# Designing an antibody against a MarR family regulator

The target is a MarR family winged helix-turn-helix transcriptional regulator from Phyllobacteriaceae: MENQLGQLSKAIAFLAEFRKLDSEMQMQTALIFLLIAKDEGCSVRDLEQLTGLTSASCSRNVAALSDVGRKGNPGHNLVAVKVDADDRRQRNLFLTTKGRAVLASALEGFRNAD

The starting antibody Fv, with heavy and light chains each numbered sequentially: VH: QVQLQESGAEVMKPGASVKISCKATGYSLATSSIEWVKQRPGHGLEWIGEIWSLYRLIYYNEKFKGKATFTADTSSNTAYMQLSSLTSEDSAVYYCARMFKGRSYWGQGTTLTVSS VL: DIELTQSPATLSVTPGDSVSLSCRASQSVQGFLHWYQQKSHESPRLLIKYATLSISGIPSRFSGSGSGTDFTLSINSVETEDFGMYFCQQEFAYPETFGGGTKLEIK

Modelled complex:
């Protein structure tokens, strides 16, 4: 695409959607959200291996994205955490309706279908 | 129970068009993407592209631009791929596919035969 | 396009052998590589996602390793049901691409 200013505007708008939720949102929190969106039903263990984050860091980011939150701050309710049917220690991750709406808004500038 | 069910085999003449369907059950196409893959003996697997209808995103492999057209009907939970201006090179098995819950789901494949 | 080169093209083994199948990418795909099995007249089945991650319901004798450009699918103690075609797929860059496959056959 030859219009670099238009592409930068799309990237800025993308980031702005996450800043509406938390003006200081960490990049790894947004990254984890996107990885879950890409592979809904993935486990927290999958995210640890894919991102290289510690178990504690991954859990904090998932909590921030869920309805649980952390350290007195409410979560964003973008991700639902469900216990795996076969391994009760495993958590499987899905987007909520709000999560899908947020992602749709973030991707608006990139849409190319009606 | 997640399942992708494709339409049945087709025999077509050169120059015609065909529309292959991929009906999803057990999850909603409104919130997910569908990929389309071509398989010919001796040519392996070729990625045709994907559609993410909720986000209004479609990507076509450049090799298939003008050949393939993706649509989706969220009310029937069905994705479609239309192939136009058919030639013998389009004879293949066509799959729709989706990754969901840490697994991949594939349609059973639609065999297309283009012969004069 | 990112080319995926699988080797060997054919691997003849006896049940009980352990084998490794190679997939090499023409440029880095980081960890965005998947392994599939396809038996005759069947749709592909996902064995390993993101290079190394196991899939529920896939036997533990299948494992994946590698990142970047060099990837390996290992089958520890091949069983008769494992014979068929194996493909790698990258989804790091558009267009997504598949390797040419490795045929695993009985010796």
């Amino acid at each position: 695409m030859e219009n670099q200013l238009g592409q930068l505007s799309k990237a800025i708008a993308f980031l702005a959607e996450f800043r509406k939720l938390d003006s200081e949102m960490q990049m790894q929190t947004a990254l984890i959200f996107l990885l879950i969106a890409k592979d809904e039903g993935c486990s927290v263990r999958d995210l640890e291996q894919l991102t290289g984050l510690t178990s504690a860091s991954c859990s904090r980011n998932v909590a921030a994205l869920s309805d649980v939150g952390r350290k007195g701050n409410p979560g964003h309710n973008l991700v639902a955490v469900k216990v795996d049917a076969d391994d009760r220690r495993q958590r499987n991750l899905f987007l909520t309706t709000k999560g899908r709406a947020v992602l749709a808004s973030a991707l608006e500038g990139f849409r190319n279908a009606d | 129970q997640v399942q992708l069910q494709e339409s049945g085999a087709e025999v077509m003449k050169p120059g015609a068009s065909v529309k292959i369907s991929c009906k999803a059950t057990g999850y909603s196409l409104a919130t997910s993407s569908i990929e389309w893959v071509k398989q010919r003996p001796g040519h392996g697997l070729e990625w045709i592209g994907e559609i993410w209808s909720l986000y209004r995103l479609i990507y076509y492999n450049e090799k298939f631009k003008g050949k393939a057209t993706f649509t989706a009907d969220t009310s029937s939970n069905t994705a479609y791929m239309q192939l136009s201006s058919l030639t013998s090179e389009d004879s293949a098995v066509y799959y729709c596919a989706r990754m969901f819950k840490g697994r991949s789901y594939w349609g059973q494949g639609t065999t297309l035969t283009v012969s004069s | 396009d990112i080319e995926l080169t699988q080797s060997p093209a054919t691997l003849s083994v006896t049940p009980g052998d352990s084998v490794s199948l190679s997939c090499r990418a023409s440029q880095s795909v980081q960890g965005f590589l998947h392994w599939y099995q396809q038996k005759s007249h069947e749709s592909p089945r996902l064995l390993i996602k993101y290079a190394t991650l196991s899939i529920s319901g896939i036997p533990s004798r299948f494992s994946g390793s590698g990142s970047g450009t060099d990837f390996t699918l290992s089958i520890n103690s091949v069983e008769t049901e494992d014979f068929g075609m194996y493909f790698c797929q990258q989804e790091f860059a558009y267009p997504e691409t598949f390797g040419g496959g490795t045929k695993l056959e009985i010796k």

All structures and binding changes here are computed predictions, not observations.

## 1. Heavy T31I and light E96Y

Problem: Does predicted binding rise after heavy T31I and light E96Y?

Solution: Yes, it rises, and this mutant becomes the parent. Heavy Ile31 lies against target Arg100, as threonine did, but offers more nonpolar surface. Light Tyr96 grazes target Lys38, where glutamate had no steady contact. Nearby, light Tyr50 gains a hydrogen bond to target Asp39, while light Lys49 loses its salt bridge to that residue. Neither mutation can be credited alone.

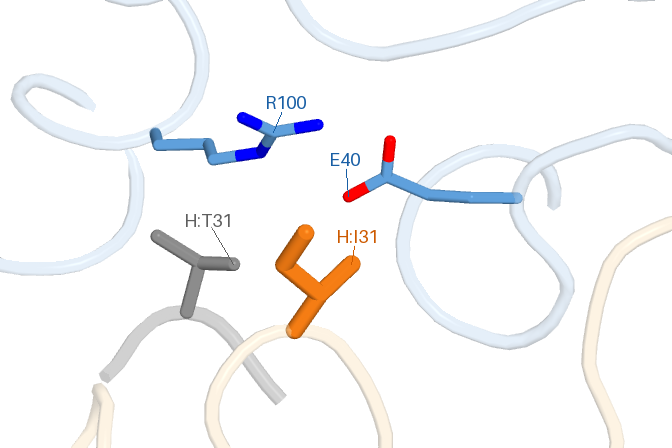
Heavy T31I beside target Glu40 and Arg100, with the old side chain gray, the new one orange and target residues blue. Dashes in these pictures mark polar contacts in a single prediction; the text goes by what most predictions agree on, which may be fewer bonds.

## 2. Heavy Y55S and light F32Q

Problem: How would you characterise predicted binding after heavy Y55S and light F32Q?

Solution: It is greatly impaired. In the parent, heavy Tyr55 in CDR-H2 covers target Leu103, Ala104 and Leu107, while light Phe32 in CDR-L1 rests on target Leu35 and Leu50. Polar replacements probably suit these greasy helical surfaces poorly, but the mutant has no reliable pose to inspect.

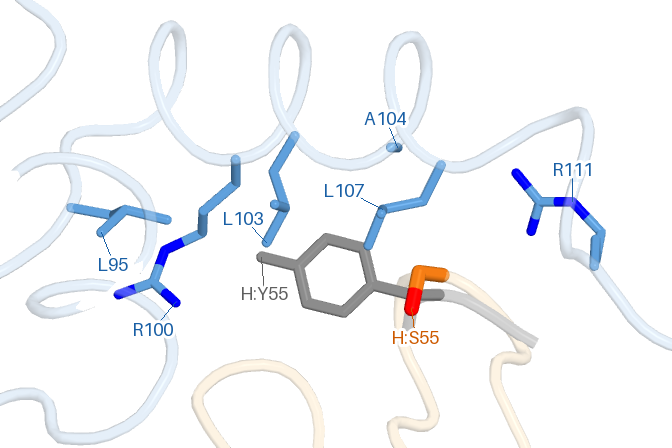
Heavy Y55S with target Leu103, Ala104 and Leu107.

## 3. Light Y50F

Problem: Is the binder with light Y50F predicted to be weaker or stronger?

Solution: Weaker. Light Tyr50 in CDR-L2 hydrogen-bonds to target Asp39, bonds through its backbone to target Gln49, and lies against target Asp46 and Leu50. Phenylalanine keeps only the leucine contact. The missing hydroxyl probably matters beside these acidic residues.

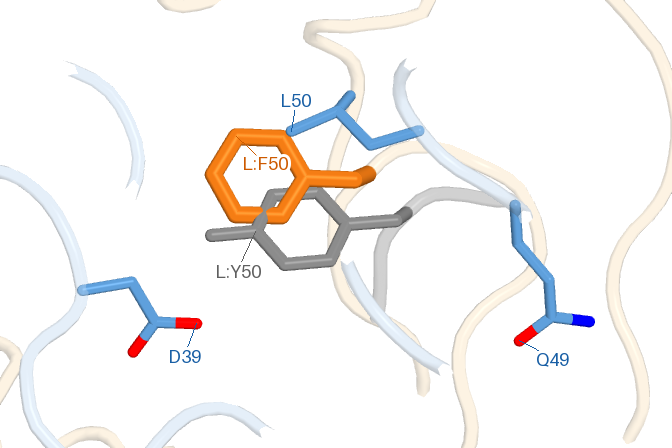
Light Y50F with target Asp39, Gln49 and Leu50.

## 4. Heavy Y55F, heavy I58L and light Y96F

Problem: Does computed binding rise after heavy Y55F, heavy I58L and light Y96F?

Solution: No, it falls sharply. Heavy Phe55 still covers target Leu103, Ala104 and Leu107, and heavy Leu58 keeps the backbone hydrogen bond to target Asn112. Light Phe96 loses a faint touch on target Lys38, and heavy Trp52 stops packing against target Ala37. These modest changes do not explain so large a drop.

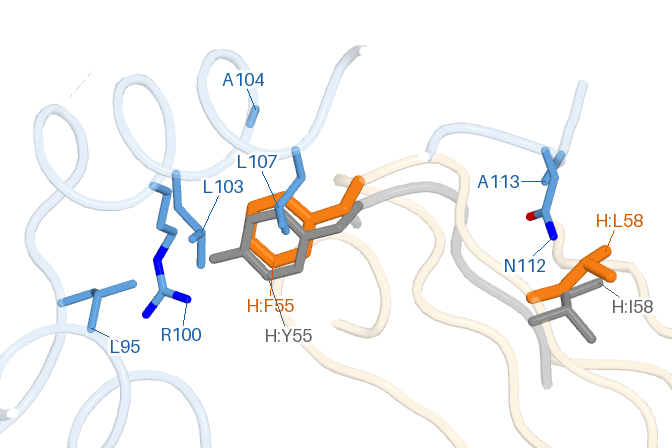
Heavy Y55F and I58L with target Leu103, Leu107, Asn112 and Ala113.

## 5. Heavy R56N and light G31L

Problem: What is the predicted binding outcome of heavy R56N and light G31L?

Solution: Much poorer binding. Asparagine removes the like-charge pairing of heavy Arg56 with target Arg111, but the backbone hydrogen bonds to target Asn112 and Ala113 also disappear. Light Leu31 only brushes target Gln49 and Leu50. Loosening the hold on the target's C-terminal tail may outweigh any electrostatic relief, though either mutation could be responsible.

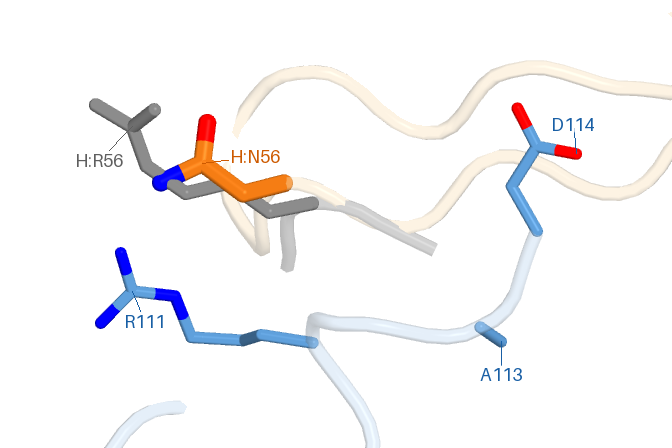
Heavy R56N with target Arg111, Ala113 and Asp114.

## 6. Heavy Y55D

Problem: Weaker or stronger: what is predicted for heavy Y55D?

Solution: Far weaker, and the mutant cannot be placed with confidence. Aspartate puts a short, charged side chain where a ring covered target Leu103, Ala104 and Leu107. Burying charge against hydrocarbon is costly, and this single mutation suggests that the patch needs a large, mostly nonpolar partner.

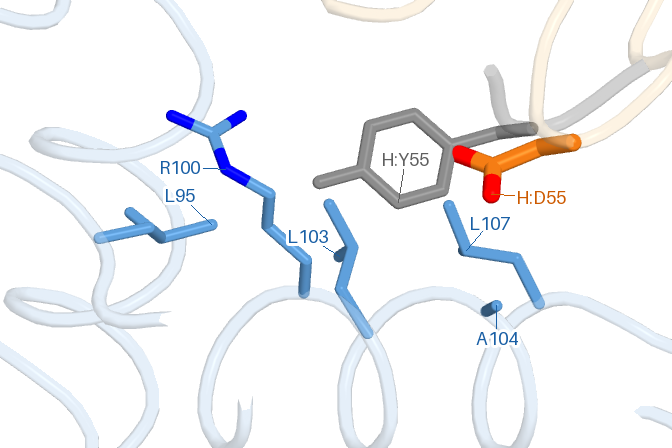
Heavy Y55D with target Leu103, Ala104 and Leu107.

## 7. Light Y50N

Problem: Does modelled binding rise after light Y50N?

Solution: No, it stays about flat, and the parent is kept. Light Asn50 gives up tyrosine's hydrogen bond to target Asp39 but forms one to target Asp46. The backbone bond to target Gln49 and the packing on target Leu50 survive. Set beside phenylalanine, this suggests that donating a hydrogen bond matters more here than having a ring.

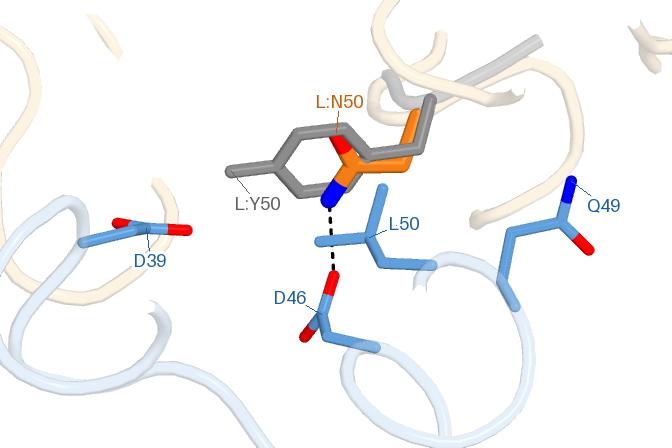
Light Y50N with target Asp39, Asp46, Gln49 and Leu50.

## 8. Light E91D

Problem: How would you characterise computed binding after light E91D?

Solution: It is improved, and this mutant becomes the parent. Light Glu91 in CDR-L3 formed a salt bridge with target Lys38 in the starting design, but only skims it by this stage. Asp91 hydrogen-bonds to that lysine through its own backbone. The shorter acid may let the loop settle better while keeping a complementary charge nearby.

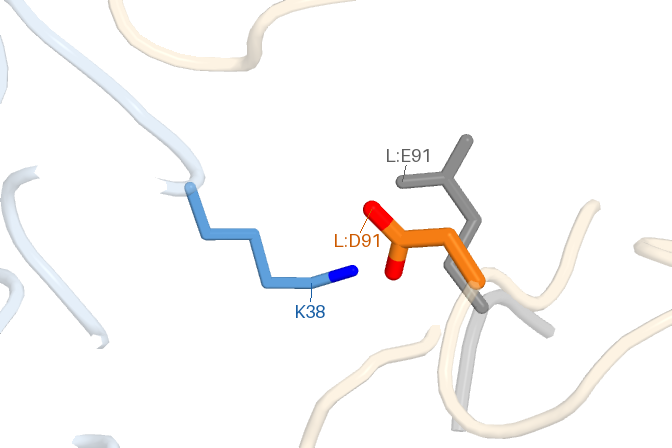
Light E91D beside target Lys38.

## 9. Heavy W52M, L57Y and K101N

Problem: Is the binder with heavy W52M, L57Y and K101N expected to be weaker or stronger?

Solution: Much weaker. In the parent, heavy Trp52 grazes target Ala37, heavy Leu57 sits against target Phe110 and Arg111, and the backbone of heavy Lys101 bonds to target Asp39. The mutations alter both CDR-H2 and CDR-H3, and without a trustworthy pose the cause remains open.

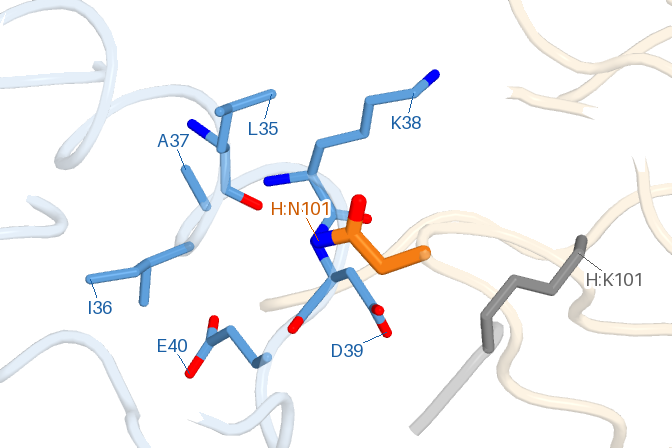
Heavy K101N, laid onto the parent's pose, near target Lys38, Asp39 and Glu40.

## 10. Heavy F100W, light G31N and light T52A

Problem: Does predicted binding rise after heavy F100W, light G31N and light T52A?

Solution: Yes, it rises, and all three mutations pass into the new parent. Heavy Phe100 only brushed target Lys38, Asp39 and Glu40. Trp100 packs against the two acids and, with a ring NH that phenylalanine lacks, hydrogen-bonds to the lysine's backbone. Light Asn31 bonds to the backbone of target Gln49, where glycine merely grazed target Leu50. Light Ala52 gives up threonine's hydrogen bond to that glutamine. The new bonds plausibly outweigh this loss.

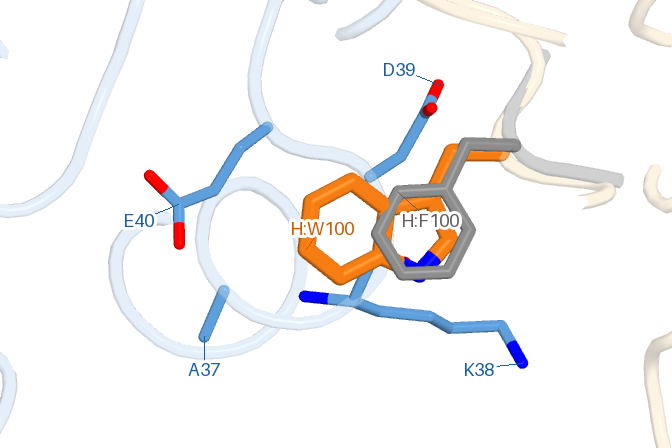
Heavy F100W with target Ala37, Lys38, Asp39 and Glu40.

## 11. Light N31L

Problem: What is the modelled binding outcome of light N31L?

Solution: Severely impaired binding. Light Leu31 packs against target Gln49 and Leu50 but cannot make asparagine's hydrogen bond to the backbone. Light Lys49 and Tyr50 also lose their packing on target Asp46. The position appears to reward a compact polar group over added hydrophobic bulk.

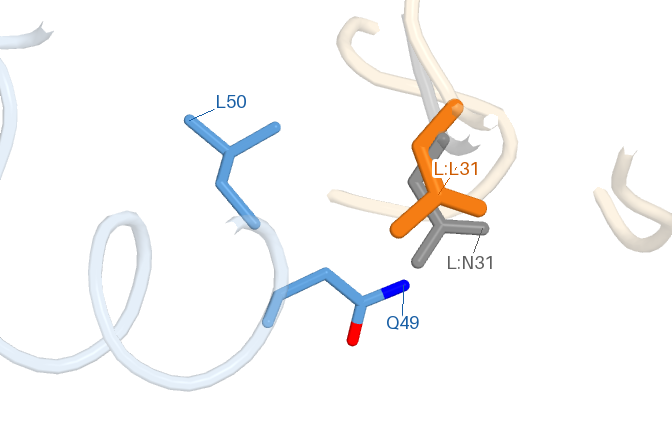
Light N31L with target Gln49 and Leu50.

## 12. Heavy K101M and R103T

Problem: Weaker or stronger: what is computed for heavy K101M and R103T?

Solution: Far weaker, with no dependable pose. In the parent, heavy Lys101 bonds through its backbone to target Asp39, and heavy Arg103 leans on target Phe94. The mutations strip positive charge from CDR-H3 near target Asp39 and Glu40. That may reduce attraction or reshape the loop, but their effects cannot be separated.

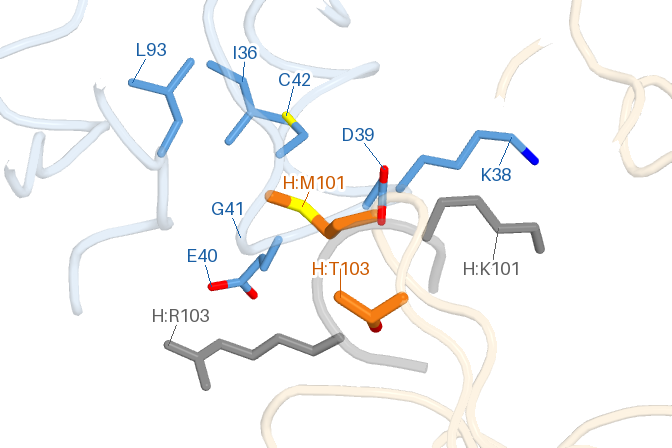
Heavy K101M and R103T, laid onto the parent's pose, near target Asp39, Glu40 and Cys42.

## 13. Heavy A30S, light F32L and light D91Q

Problem: Does computed binding rise after heavy A30S, light F32L and light D91Q?

Solution: No, it falls steeply. Heavy position 30 has no steady contact before or after. Light Phe32 spanned target Leu35, Lys38 and Leu50, whereas leucine scarcely reaches the last of these. Light Gln91 lacks aspartate's charge and loses the backbone bond to target Lys38. A weakened hold around that lysine is a likely cause, though no mutation is isolated.

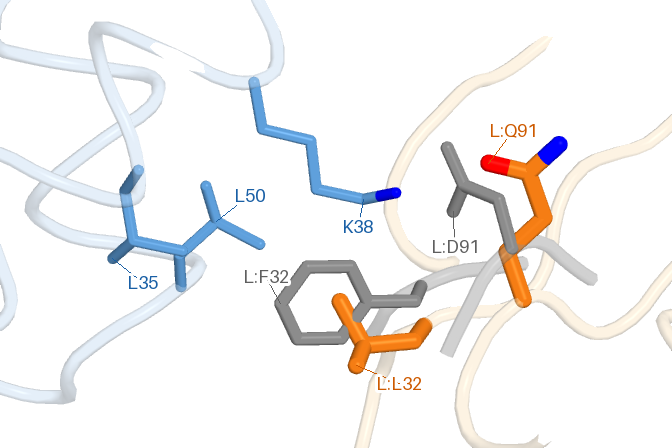
Light F32L and D91Q with target Leu35, Lys38 and Leu50.

## 14. Heavy I31S

Problem: How would you characterise predicted binding after heavy I31S?

Solution: It is impaired. Heavy Ile31 in CDR-H1 packs against target Arg100, while serine only skims that residue and target Glu40. CDR-H3 also trades its backbone bonds to target Asp39 for contacts with target Glu40 and Phe94. A larger nonpolar side chain probably fits better along the arginine's hydrocarbon stem.

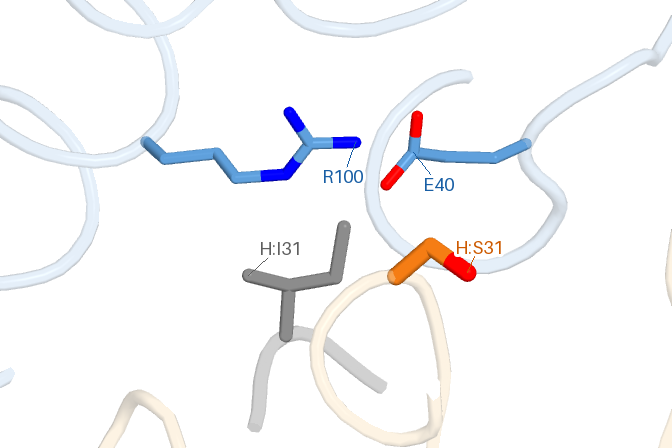
Heavy I31S with target Glu40 and Arg100.

## 15. Heavy G102I and light N31M

Problem: Is the binder with heavy G102I and light N31M predicted to be weaker or stronger?

Solution: Much weaker. Heavy Ile102 presses against target Asp39 and Cys42 but loses glycine's backbone bond to the aspartate. Light Met31 loses the bond to target Gln49, as leucine did. Farther away, heavy Arg56 and Ile58 let go of target Ala113. Both mutations swap hydrogen bonding for bulk, and either may be costly.

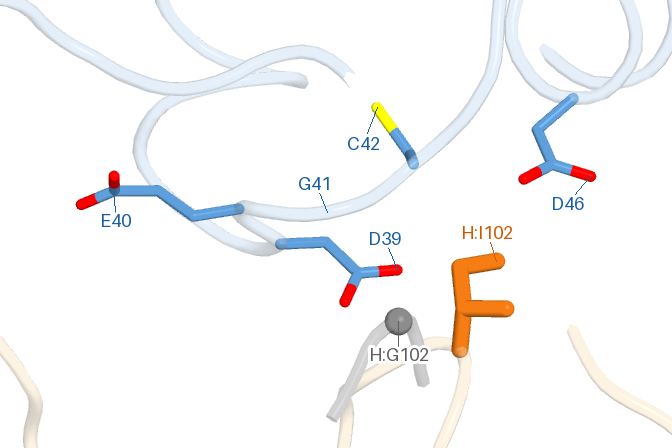
Heavy G102I with target Asp39, Glu40 and Cys42.

## 16. Heavy R56P and light F32M

Problem: Does modelled binding rise after heavy R56P and light F32M?

Solution: No, it falls sharply, and the pose is uncertain. Proline has no backbone NH and restricts the loop, which could disrupt the bonds heavy Arg56 makes with target Asn112 and Ala113. Methionine lacks the flat face that light Phe32 lays against target Leu35, Lys38 and Leu50. Either could contribute.

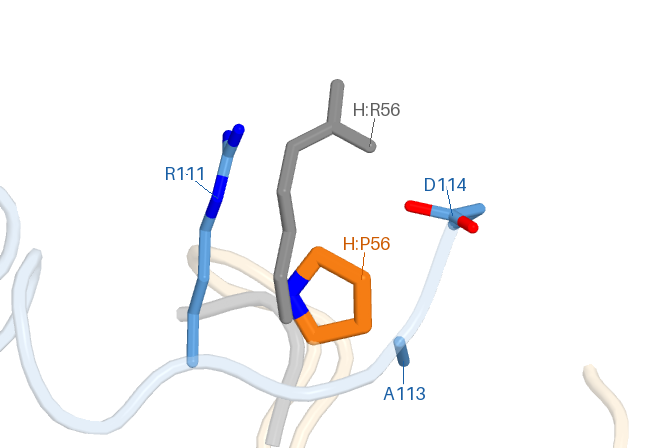
Heavy R56P, laid onto the parent's pose, near target Arg111, Ala113 and Asp114.

## What the predictions favor

The best design is mutant 10, which carries heavy T31I and F100W with light G31N, T52A, E91D and E96Y. It has a confidently modelled interface and is predicted to bind far better than the start.

Its sequence is: VH: QVQLQESGAEVMKPGASVKISCKATGYSLAISSIEWVKQRPGHGLEWIGEIWSLYRLIYYNEKFKGKATFTADTSSNTAYMQLSSLTSEDSAVYYCARMWKGRSYWGQGTTLTVSS VL: DIELTQSPATLSVTPGDSVSLSCRASQSVQNFLHWYQQKSHESPRLLIKYAALSISGIPSRFSGSGSGTDFTLSINSVETEDFGMYFCQQDFAYPYTFGGGTKLEIK

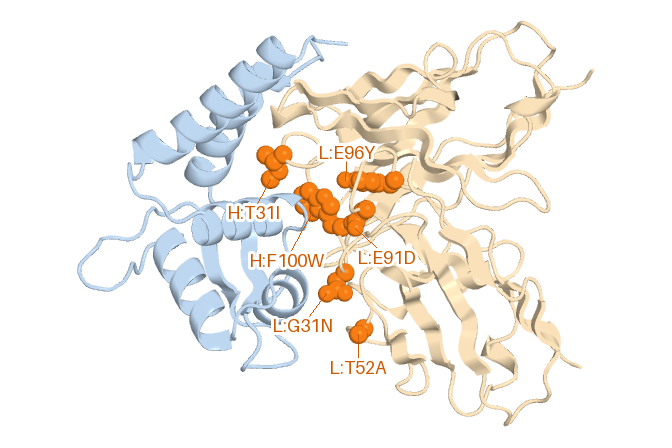
The whole final complex, with the target pale blue, the binder pale orange and side chains that differ from the start as orange spheres.

On the heavy chain, the predictions favor Tyr55 over the target's hydrophobic Leu103, Ala104 and Leu107, and nonpolar Ile31 against target Arg100. Heavy Arg56, Leu57 and Ile58 hold the target from Phe110 to Ala113 through packing and backbone bonds. Heavy Trp100, Lys101 and Gly102 meet the target from Lys38 to Glu40 with a hydrogen-bonding ring and a close-fitting backbone.

On the light chain, they favor a hydrogen-bond donor at position 50 for target Asp39 or Asp46, and compact, polar Asn31 for the backbone of target Gln49. Aromatic Phe32, short acidic Asp91 and hydrogen-bonding Tyr96 of the light chain surround target Lys38.

Single mutations argue against aspartate at heavy 55, serine at heavy 31, phenylalanine at light 50 and leucine at light 31. Combined mutations suggest, less firmly, that it is best to avoid replacing heavy Arg56 or light Phe32, adding bulk at heavy 102, or removing positive charge from CDR-H3.